# Minibinder mutations against ribosomal protein bL21

Our target was the bacterial large ribosomal subunit protein bL21: MYAIIEAGGKQHRVTEGERLRIDLRKDLKKGDKVDFDRVLMVGGDNFKVGAPLVEGAVVNAVVTDMGKDGEGVRGEKIRVYKKIRRHGYEKNRGHRQRYTEVRIEKISG

Our starting design was a 64-residue minibinder: GNEIEILRFKFRDIMRAWHLLLESEGVDVEIDEDKMELRISEDNIQKLSEQVRNAVYEKLREQQ

Folding the sequences together gives this model.
């Protein structure tokens, strides 16, 4: 069984027991329970598509990692322009997206 | 030839969910955000898992 959810304006395909990284939620700490109630699709034995949400569907999760001092888990380094451009200075600062990591506990729907 | 099927949507987040589902199956799918469409070849539909392929054909049937 899997679901496609919307969290932080992004779609995520999830299965029970999977770890998922969502955009950082600073209000959370490791061990907190999180419910995702914007379920767009459920697959497995029964295929359901929302209009736009699947009624009565929820994905339960638990925060597994908030990074050092709750500042979030750092993702892979996004490729950033490291060159200084000759015709103009454009500063693309090294940005690493920070995440809250959760484990998917249960898909109901 | 290899026919292109067009999936049409009313809800942008549902279209993006379908796009993600089809991409997770390892097939080539083109998204057109302006038209609210996904385009997929018949060859790629045949590569889908049975459940997802059946869902695609059901969706196509419903569109008339």
């Amino acid at each position: 069984m899997y679901a496609i959810i919307e969290a932080g304006g992004k779609q995520h395909r999830v299965t029970e027991g999977e770890r998922l990284r969502i955009d950082l939620r600073k209000d959370l700490k490791k061990g907190d329970k999180v419910d995702f109630d914007r379920v767009l699709m459920v697959g497995g034995d029964n295929f359901k598509v929302g209009a736009p949400l699947v009624e009565g569907a929820v994905v339960n999760a638990v925060v597994t990692d908030m990074g050092k001092d709750g500042e979030g888990v750092r993702g892979e380094k996004i490729r950033v322009y490291k060159k200084i451009r000759r015709h103009g200075y454009e500063k693309n600062r090294g940005h690493r997206q920070r995440y809250t990591e959760v484990r998917i506990e249960k898909i109901s729907g | 030839g290899n026919e292109i099927e067009i999936l049409r949507f009313k809800f942008r987040d549902i279209m993006r969910a379908w796009h993600l589902l089809l991409e997770s199956e390892g097939v080539d799918v083109e998204i057109d955000e302006d038209k609210m469409e996904l385009r997929i070849s018949e060859d790629n539909i045949q590569k889908l898992s049975e459940q997802v392929r059946n869902a695609v054909y059901e969706k196509l049937r419903e569109q008339q």

Every structure and binding effect you will meet here was computed, not measured.

## Trial 1: F11Y, D13S and S24D

The variant carrying F11Y, D13S and S24D was predicted to be better able to bind the target. In a binder loop, Y11 lay against the target's A51 and P52, as F11 had. On the binder's first helix, D13 had formed a salt bridge with the target's R38 but also sat near its negatively charged E6. Serine gave up both the attraction and the repulsion, while still touching the target's L40. Further along, D24 gained a salt bridge with the target's R13. We could not divide the credit, and all three mutations were carried forward.

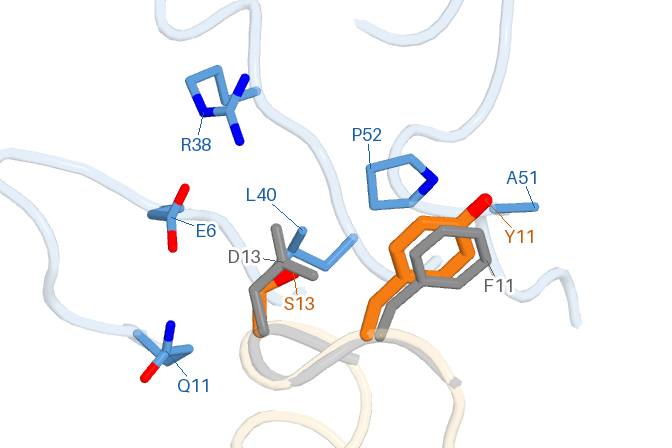
D13S and F11Y near the target's E6, R38, L40, A51 and P52, with old side chains gray, new ones orange and target residues blue. Each close-up shows one of several predicted models, with close polar atoms joined by dashes; some don't hold up in repeat predictions, and the text doesn't count them.

## Trial 2: L20E, L21I and Q51N

The binder with L20E, L21I and Q51N was predicted to fall far short of the best design so far. It had no reliable placement on the target, so consider what was replaced. On the first helix, L20 had rested on the target's Q11, H12 and R13, and L21 on its Y2 and F47. From the third helix, Q51 had hydrogen-bonded to the backbone of the target's G44. Added charge, altered branching or shorter reach could each have hurt, and none was kept.

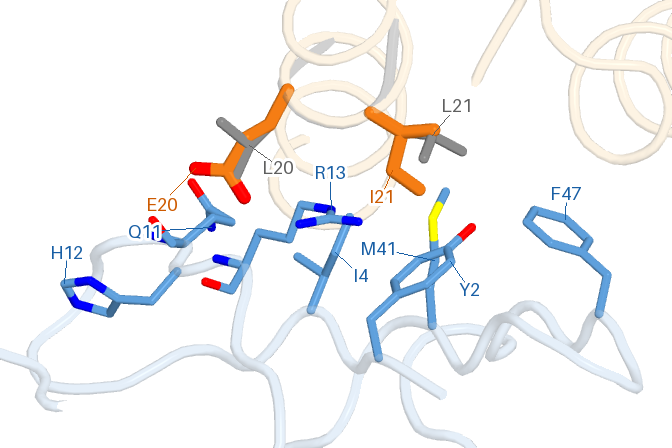
L21I and L20E, laid onto the earlier design's pose, near the target's Y2, Q11, H12, R13 and F47.

## Trial 3: Y11S, S13W and W18I

With Y11S, S13W and W18I, predicted engagement with the target faded sharply. No dependable complex emerged. The binder lost the ring that met the target's A51 and P52, and the one that covered its M41, F47 and V49, while a bulky tryptophan arrived beside its L40. Lost packing and crowding were both plausible causes.

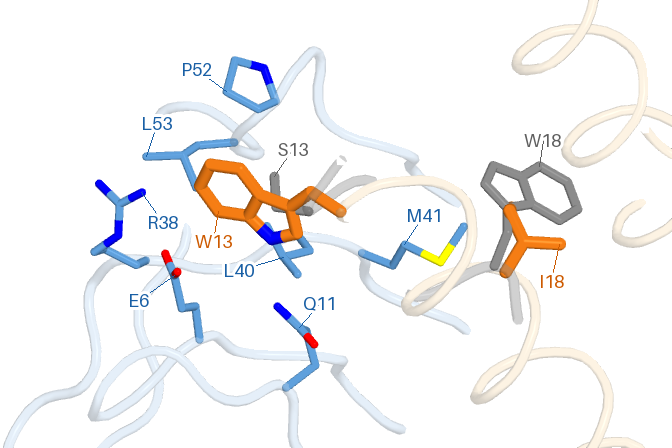
S13W and W18I near the target's E6, R38, L40 and M41.

## Trial 4: Y11L, I14D and A17L

For Y11L, I14D and A17L, computed binding was far lower. Here too, the binder's position was uncertain. Its I14 had nestled among the target's L40, V49, G50 and P52, a nonpolar setting where burying aspartate would be costly. Its A17 had touched the target's I4, L40 and M41, perhaps leaving little room for leucine. Neither suspicion could be separated from the loss of the Y11 ring.

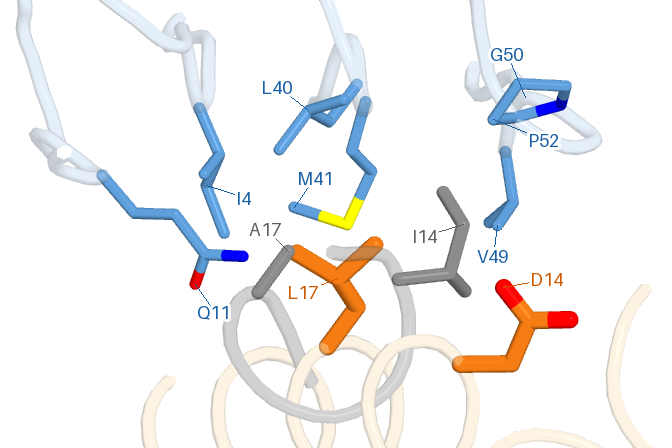
A17L and I14D near the target's I4, L40, M41, V49, G50 and P52.

## Trial 5: L21Y

L21Y on its own gave what was likely a far poorer binder than the best design so far. The leucine had sat against the target's Y2 and F47. You might expect another ring to suit those aromatic neighbors, yet no convincing bound arrangement appeared. Tyrosine was perhaps too large or too polar for this spot, and leucine stayed.

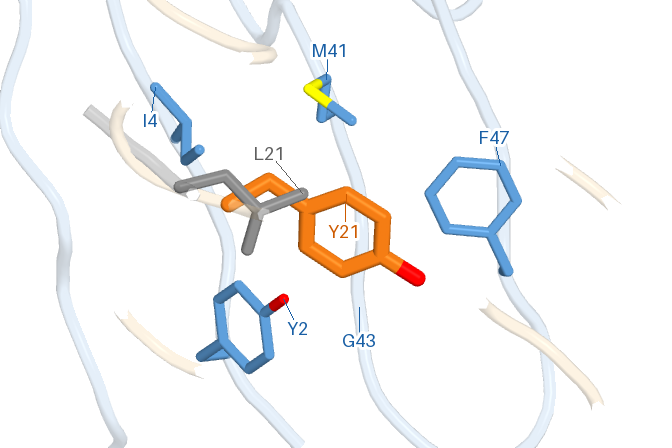
L21Y near the target's Y2, I4, M41, G43 and F47.

## Trial 6: D24S

The D24S variant was predicted to be better able to bind the target. Restoring serine removed the salt bridge with the target's R13 and left only a glancing contact, so the contacts did not explain the gain. An exposed salt bridge can be worth little, since both charges give up favorable interactions with water. We also learned that F11Y and D13S, as a pair, improved on the start without D24. Serine was carried forward.

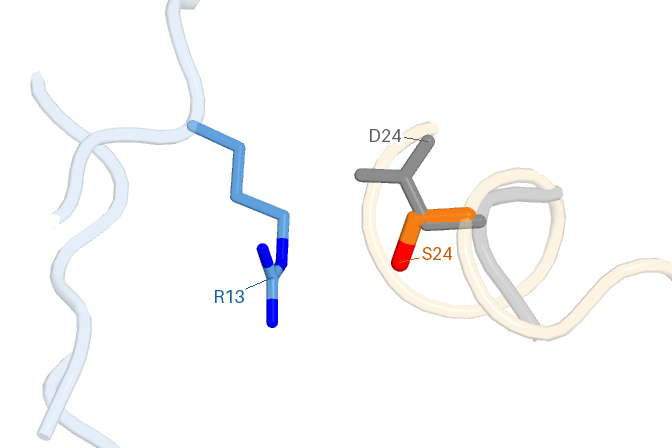
D24S beside the target's R13.

## Trial 7: E50P

The binder with E50P was predicted to roughly match the best design so far. Neither residue at this third-helix position made lasting contact with the target, which may explain why even proline, usually awkward in a helix, was tolerated. Elsewhere, the binder's S13 and A17 gained backbone hydrogen bonds with the target's Q11 and its L20 reached the target's I4, while its R16 slipped off Q11. With no clear gain, glutamate stayed.

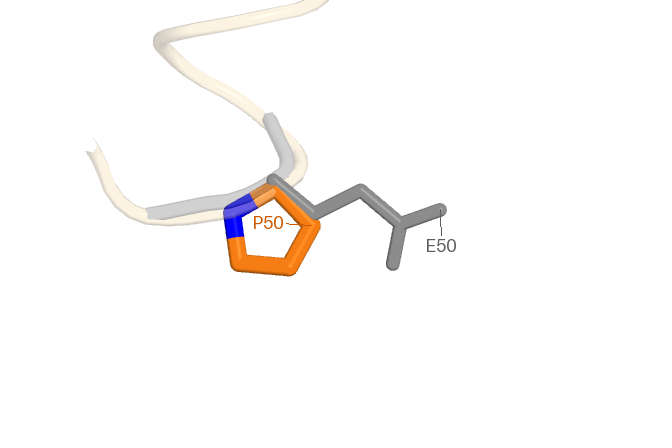
E50P, with no target residue close enough to be drawn.

## Trial 8: A17T

With A17T, predicted engagement with the target dropped steeply. The variant could not be placed with confidence. Alanine's methyl group had fitted against the target's I4, L40 and M41, all on strands. Threonine adds only a methyl and a hydroxyl, so this suggested a tight, nonpolar site, although threonine's weaker preference for helices may also have mattered.

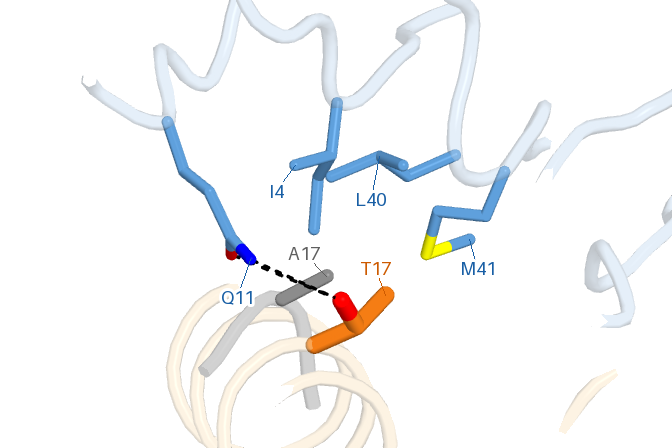
A17T near the target's I4, Q11, L40 and M41.

## Trial 9: A17E

For A17E, computed binding was much lower. Again there was no trustworthy complex. Glutamate favors helices more than threonine does, but it would bring both length and charge to the target's I4, L40 and M41. Taken together, the two single mutations pointed toward a need for something small and nonpolar, and alanine stayed.

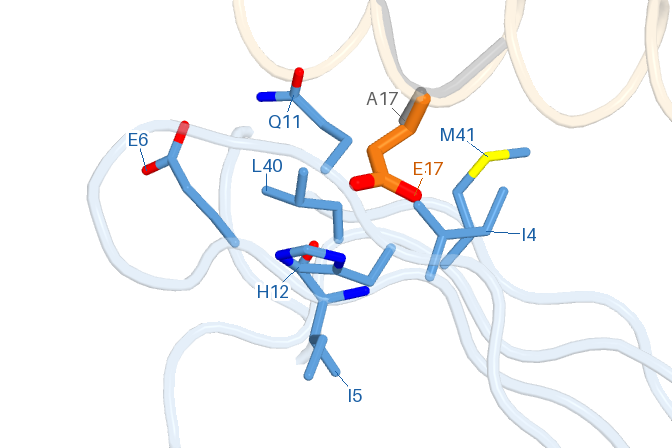
A17E, laid onto the earlier design's pose, near the target's I4, Q11, L40 and M41.

## Trial 10: L21Y, S24G and Q51A

L21Y, S24G and Q51A together made what was likely a much poorer binder than the best design so far. This time we had a complex to inspect. The binder's Y21 kept leucine's contacts with the target's Y2, M41 and F47, and added its I4 and G43. But alanine at binder position 51 lost the hydrogen bond to the target's G44, and G24 only grazed its R13. Meanwhile, the binder's Y11 left the target's A51 and P52, and its S13 left L40. Notice that extra contact at one site came with losses at others.

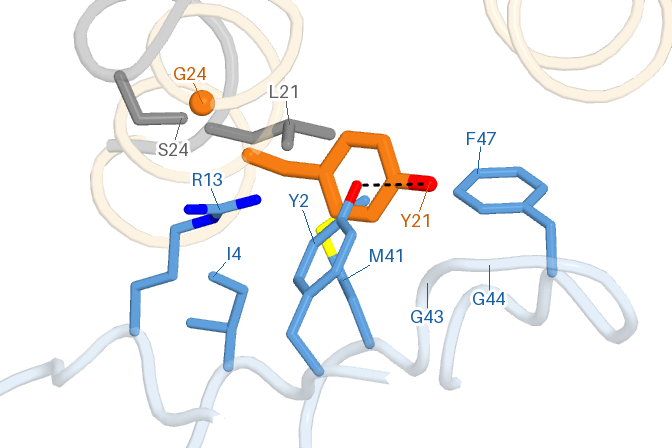
L21Y and S24G near the target's Y2, I4, R13, M41, G43 and F47.

## Trial 11: S13L, L21Y and A55K

The variant with S13L, L21Y and A55K was predicted to be far less able to bind the target. Its docking was unresolved. Larger side chains replaced the binder's S13, beside the target's L40, and its third-helix A55, against the target's F47. Because L21Y had already been very damaging alone, we learned little about the other two.

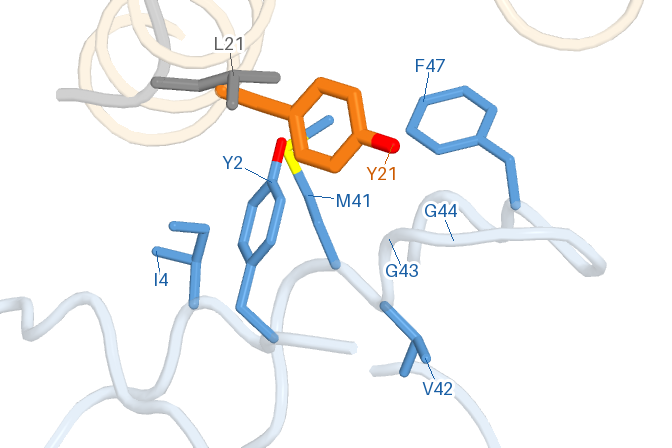
L21Y near the target's Y2, M41, G43 and F47.

## Trial 12: Y11H, S13N and Q51I

The binder with Y11H, S13N and Q51I was predicted to underperform the best design so far by a wide margin. Its smaller, more polar H11 lost the target's A51 and only brushed P52, while its N13 still met the target's L40. Its I51 touched the target's F47, but had no polar side chain to bond with G44. The binder's I14 also lost the target's V49. Weaker contact with the target's loop residues may have driven the decline.

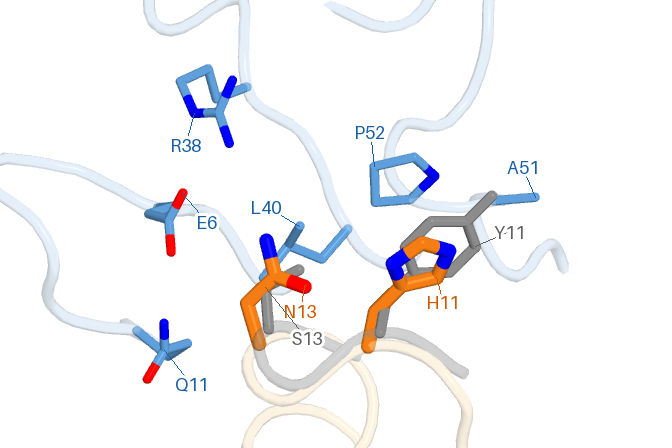
S13N and Y11H near the target's E6, R38, L40, A51 and P52.

## Trial 13: L20A

With L20A, predicted engagement with the target faded. Leucine had spanned the target's strand residues Q11, H12 and R13, whereas alanine scarcely reached Q11. Remember that polar residues also offer carbon surfaces for packing, and losing that contact probably explained the drop. A new hydrogen bond from the binder's S24 to the target's R13 did not compensate, so leucine stayed.

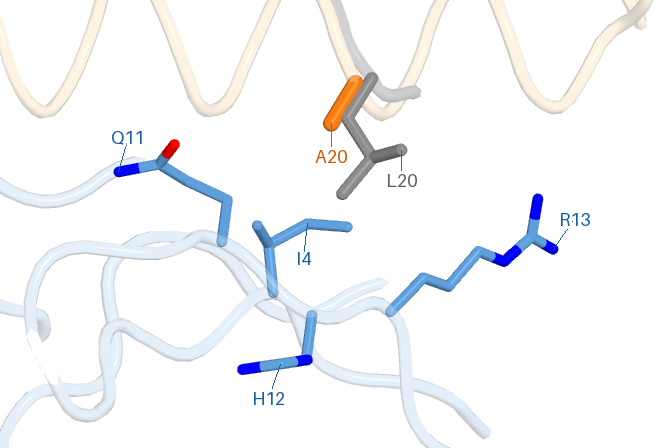
L20A near the target's I4, Q11, H12 and R13.

## Trial 14: A17L, L20A and Q51S

For A17L, L20A and Q51S, computed binding was far lower. No credible bound structure resulted. Along with the already unfavorable L20A, the binder put extra bulk against the target's I4, L40 and M41, and shortened the side chain that had reached its G44. Any of these could have contributed.

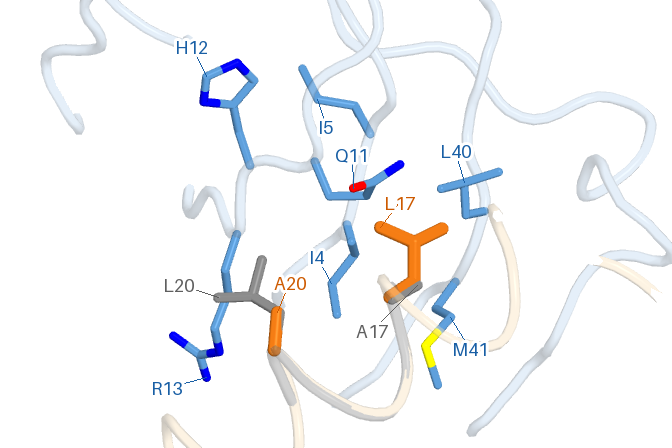
A17L and L20A, laid onto the earlier design's pose, near the target's I4, Q11, H12, R13, L40 and M41.

## Trial 15: A17D, W18Y and L21G

A17D, W18Y and L21G yielded what was likely a far poorer binder than the best design so far. Its placement was again unclear. All three replaced residues had touched the target's M41. Aspartate brought charge to that nonpolar surface, tyrosine offered a smaller ring, and glycine removed a side chain while probably loosening the helix. We could not single out a cause.

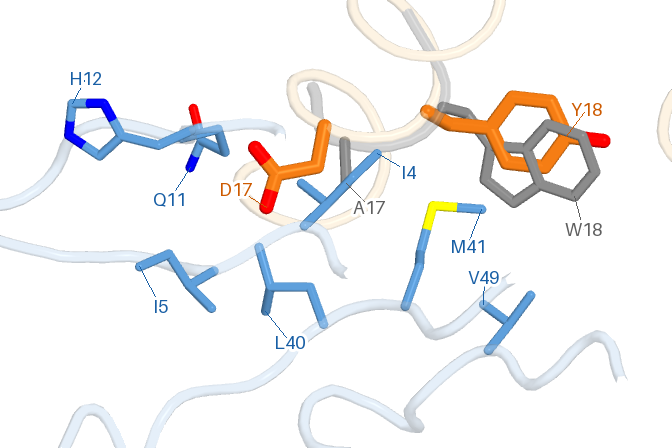
W18Y and A17D, laid onto the earlier design's pose, near the target's I4, L40, M41 and V49.

## Trial 16: N2S, W18F and Q51D

The variant with N2S, W18F and Q51D was predicted to be better able to bind the target. Binder position 2, in a loop, had no persistent contact before or after. The binder's F18 kept the target's M41 and V49 but let go of F47. Its D51 preserved the hydrogen bond to the target's G44 backbone, lay against G44 and F47, and added a hydrogen bond to the target's Y2. A carboxylate accepts hydrogen bonds well, which suits such partners.

Elsewhere, the binder's S13 and A17 gained backbone hydrogen bonds with the target's Q11, and its S24 bonded to R13, while its R16 and L20 each gave up some contact. D51 was a tempting explanation, but it was never tested alone. All three mutations were carried forward.

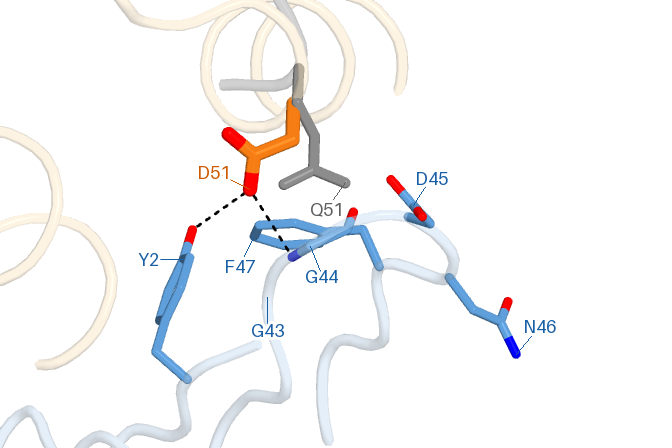
Q51D near the target's Y2, G44 and F47.

## Trial 17: A17M, S24G and D51E

The binder with A17M, S24G and D51E was predicted to trail far behind the best design so far. Its M17 still touched the target's I4, L40 and M41, but the backbone hydrogen bonds with Q11 disappeared. Its G24 could not bond to the target's R13, and its E51, just one carbon longer than aspartate, lost the bonds to the target's Y2 and G44. The binder's Y11 also came away from the target's A51 and P52. Longer side chains may have pushed the binder out of position.

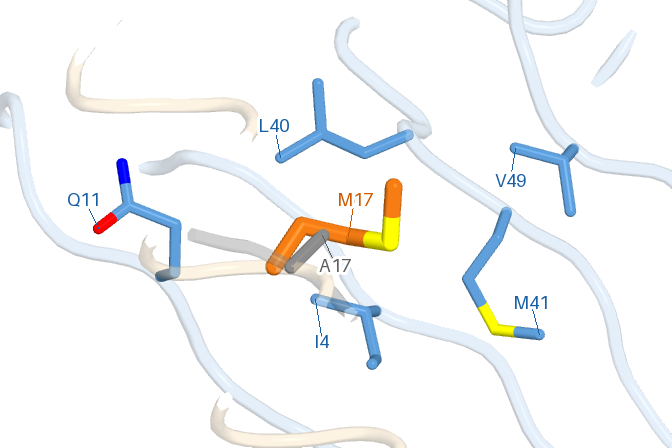
A17M near the target's I4, Q11, L40, M41 and V49.

## Trial 18: R16M, L20F and A55N

With R16M, L20F and A55N, predicted engagement with the target weakened. The binder's M16, like the arginine, only skimmed the target's Q11, and its N55 still met F47. Its F20 spread beyond the target's Q11 and H12 to I4 and R13. However, the backbone hydrogen bonds with Q11 vanished, and the binder's A17 lost the target's I4. The ring may have propped the helix away, though it was not tested alone. None of these mutations was kept.

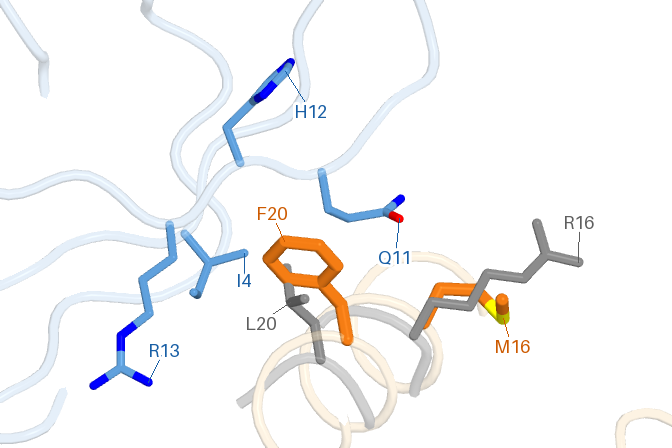
L20F and R16M near the target's I4, Q11, H12 and R13.

## What this target wants from a binder

The best design overall came from trial 16 and carried N2S, F11Y, D13S, W18F and Q51D. It was predicted to bind far better than the start, with a confidently modelled interface.

Here is its sequence: GSEIEILRFKYRSIMRAFHLLLESEGVDVEIDEDKMELRISEDNIQKLSEDVRNAVYEKLREQQ

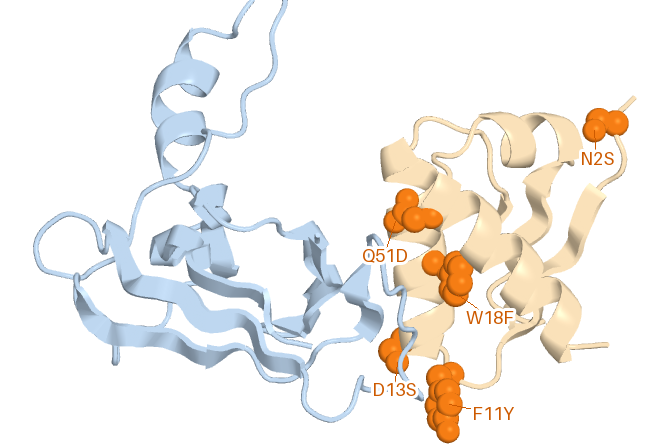
The whole final complex, with the target pale blue, the binder pale orange and side chains that differ from the start as orange spheres.

So what did the predictions favor? At the center, they favored a nonpolar helix face: the binder's I14 against the target's L40, G50 and P52, a small A17 against its I4, L40 and M41, F18 against its M41 and V49, and L21 against its Y2 and F47. Beside these, the binder's L20 covered the target's Q11 and H12, and its A55 touched F47.

Around that center, they favored an aromatic ring at binder position 11, where tyrosine met the target's A51 and P52 and hydrogen-bonded to the A51 backbone. They favored a small, neutral serine at position 13 and a short hydrogen-bond acceptor at position 51, reaching the target's Y2 and G44, though each came with other mutations. At position 24, serine was preferred to aspartate, and in the final model it hydrogen-bonded to the target's R13 while the binder's E25 supplied the salt bridge.

The clearest things to avoid were larger or polar residues at binder position 17, tyrosine at 21 and trimming L20 to alanine. Charge at 14 was suspect too, on less direct evidence. Above all, the predictions favored a close fit across the whole interface over an extra contact at any one site.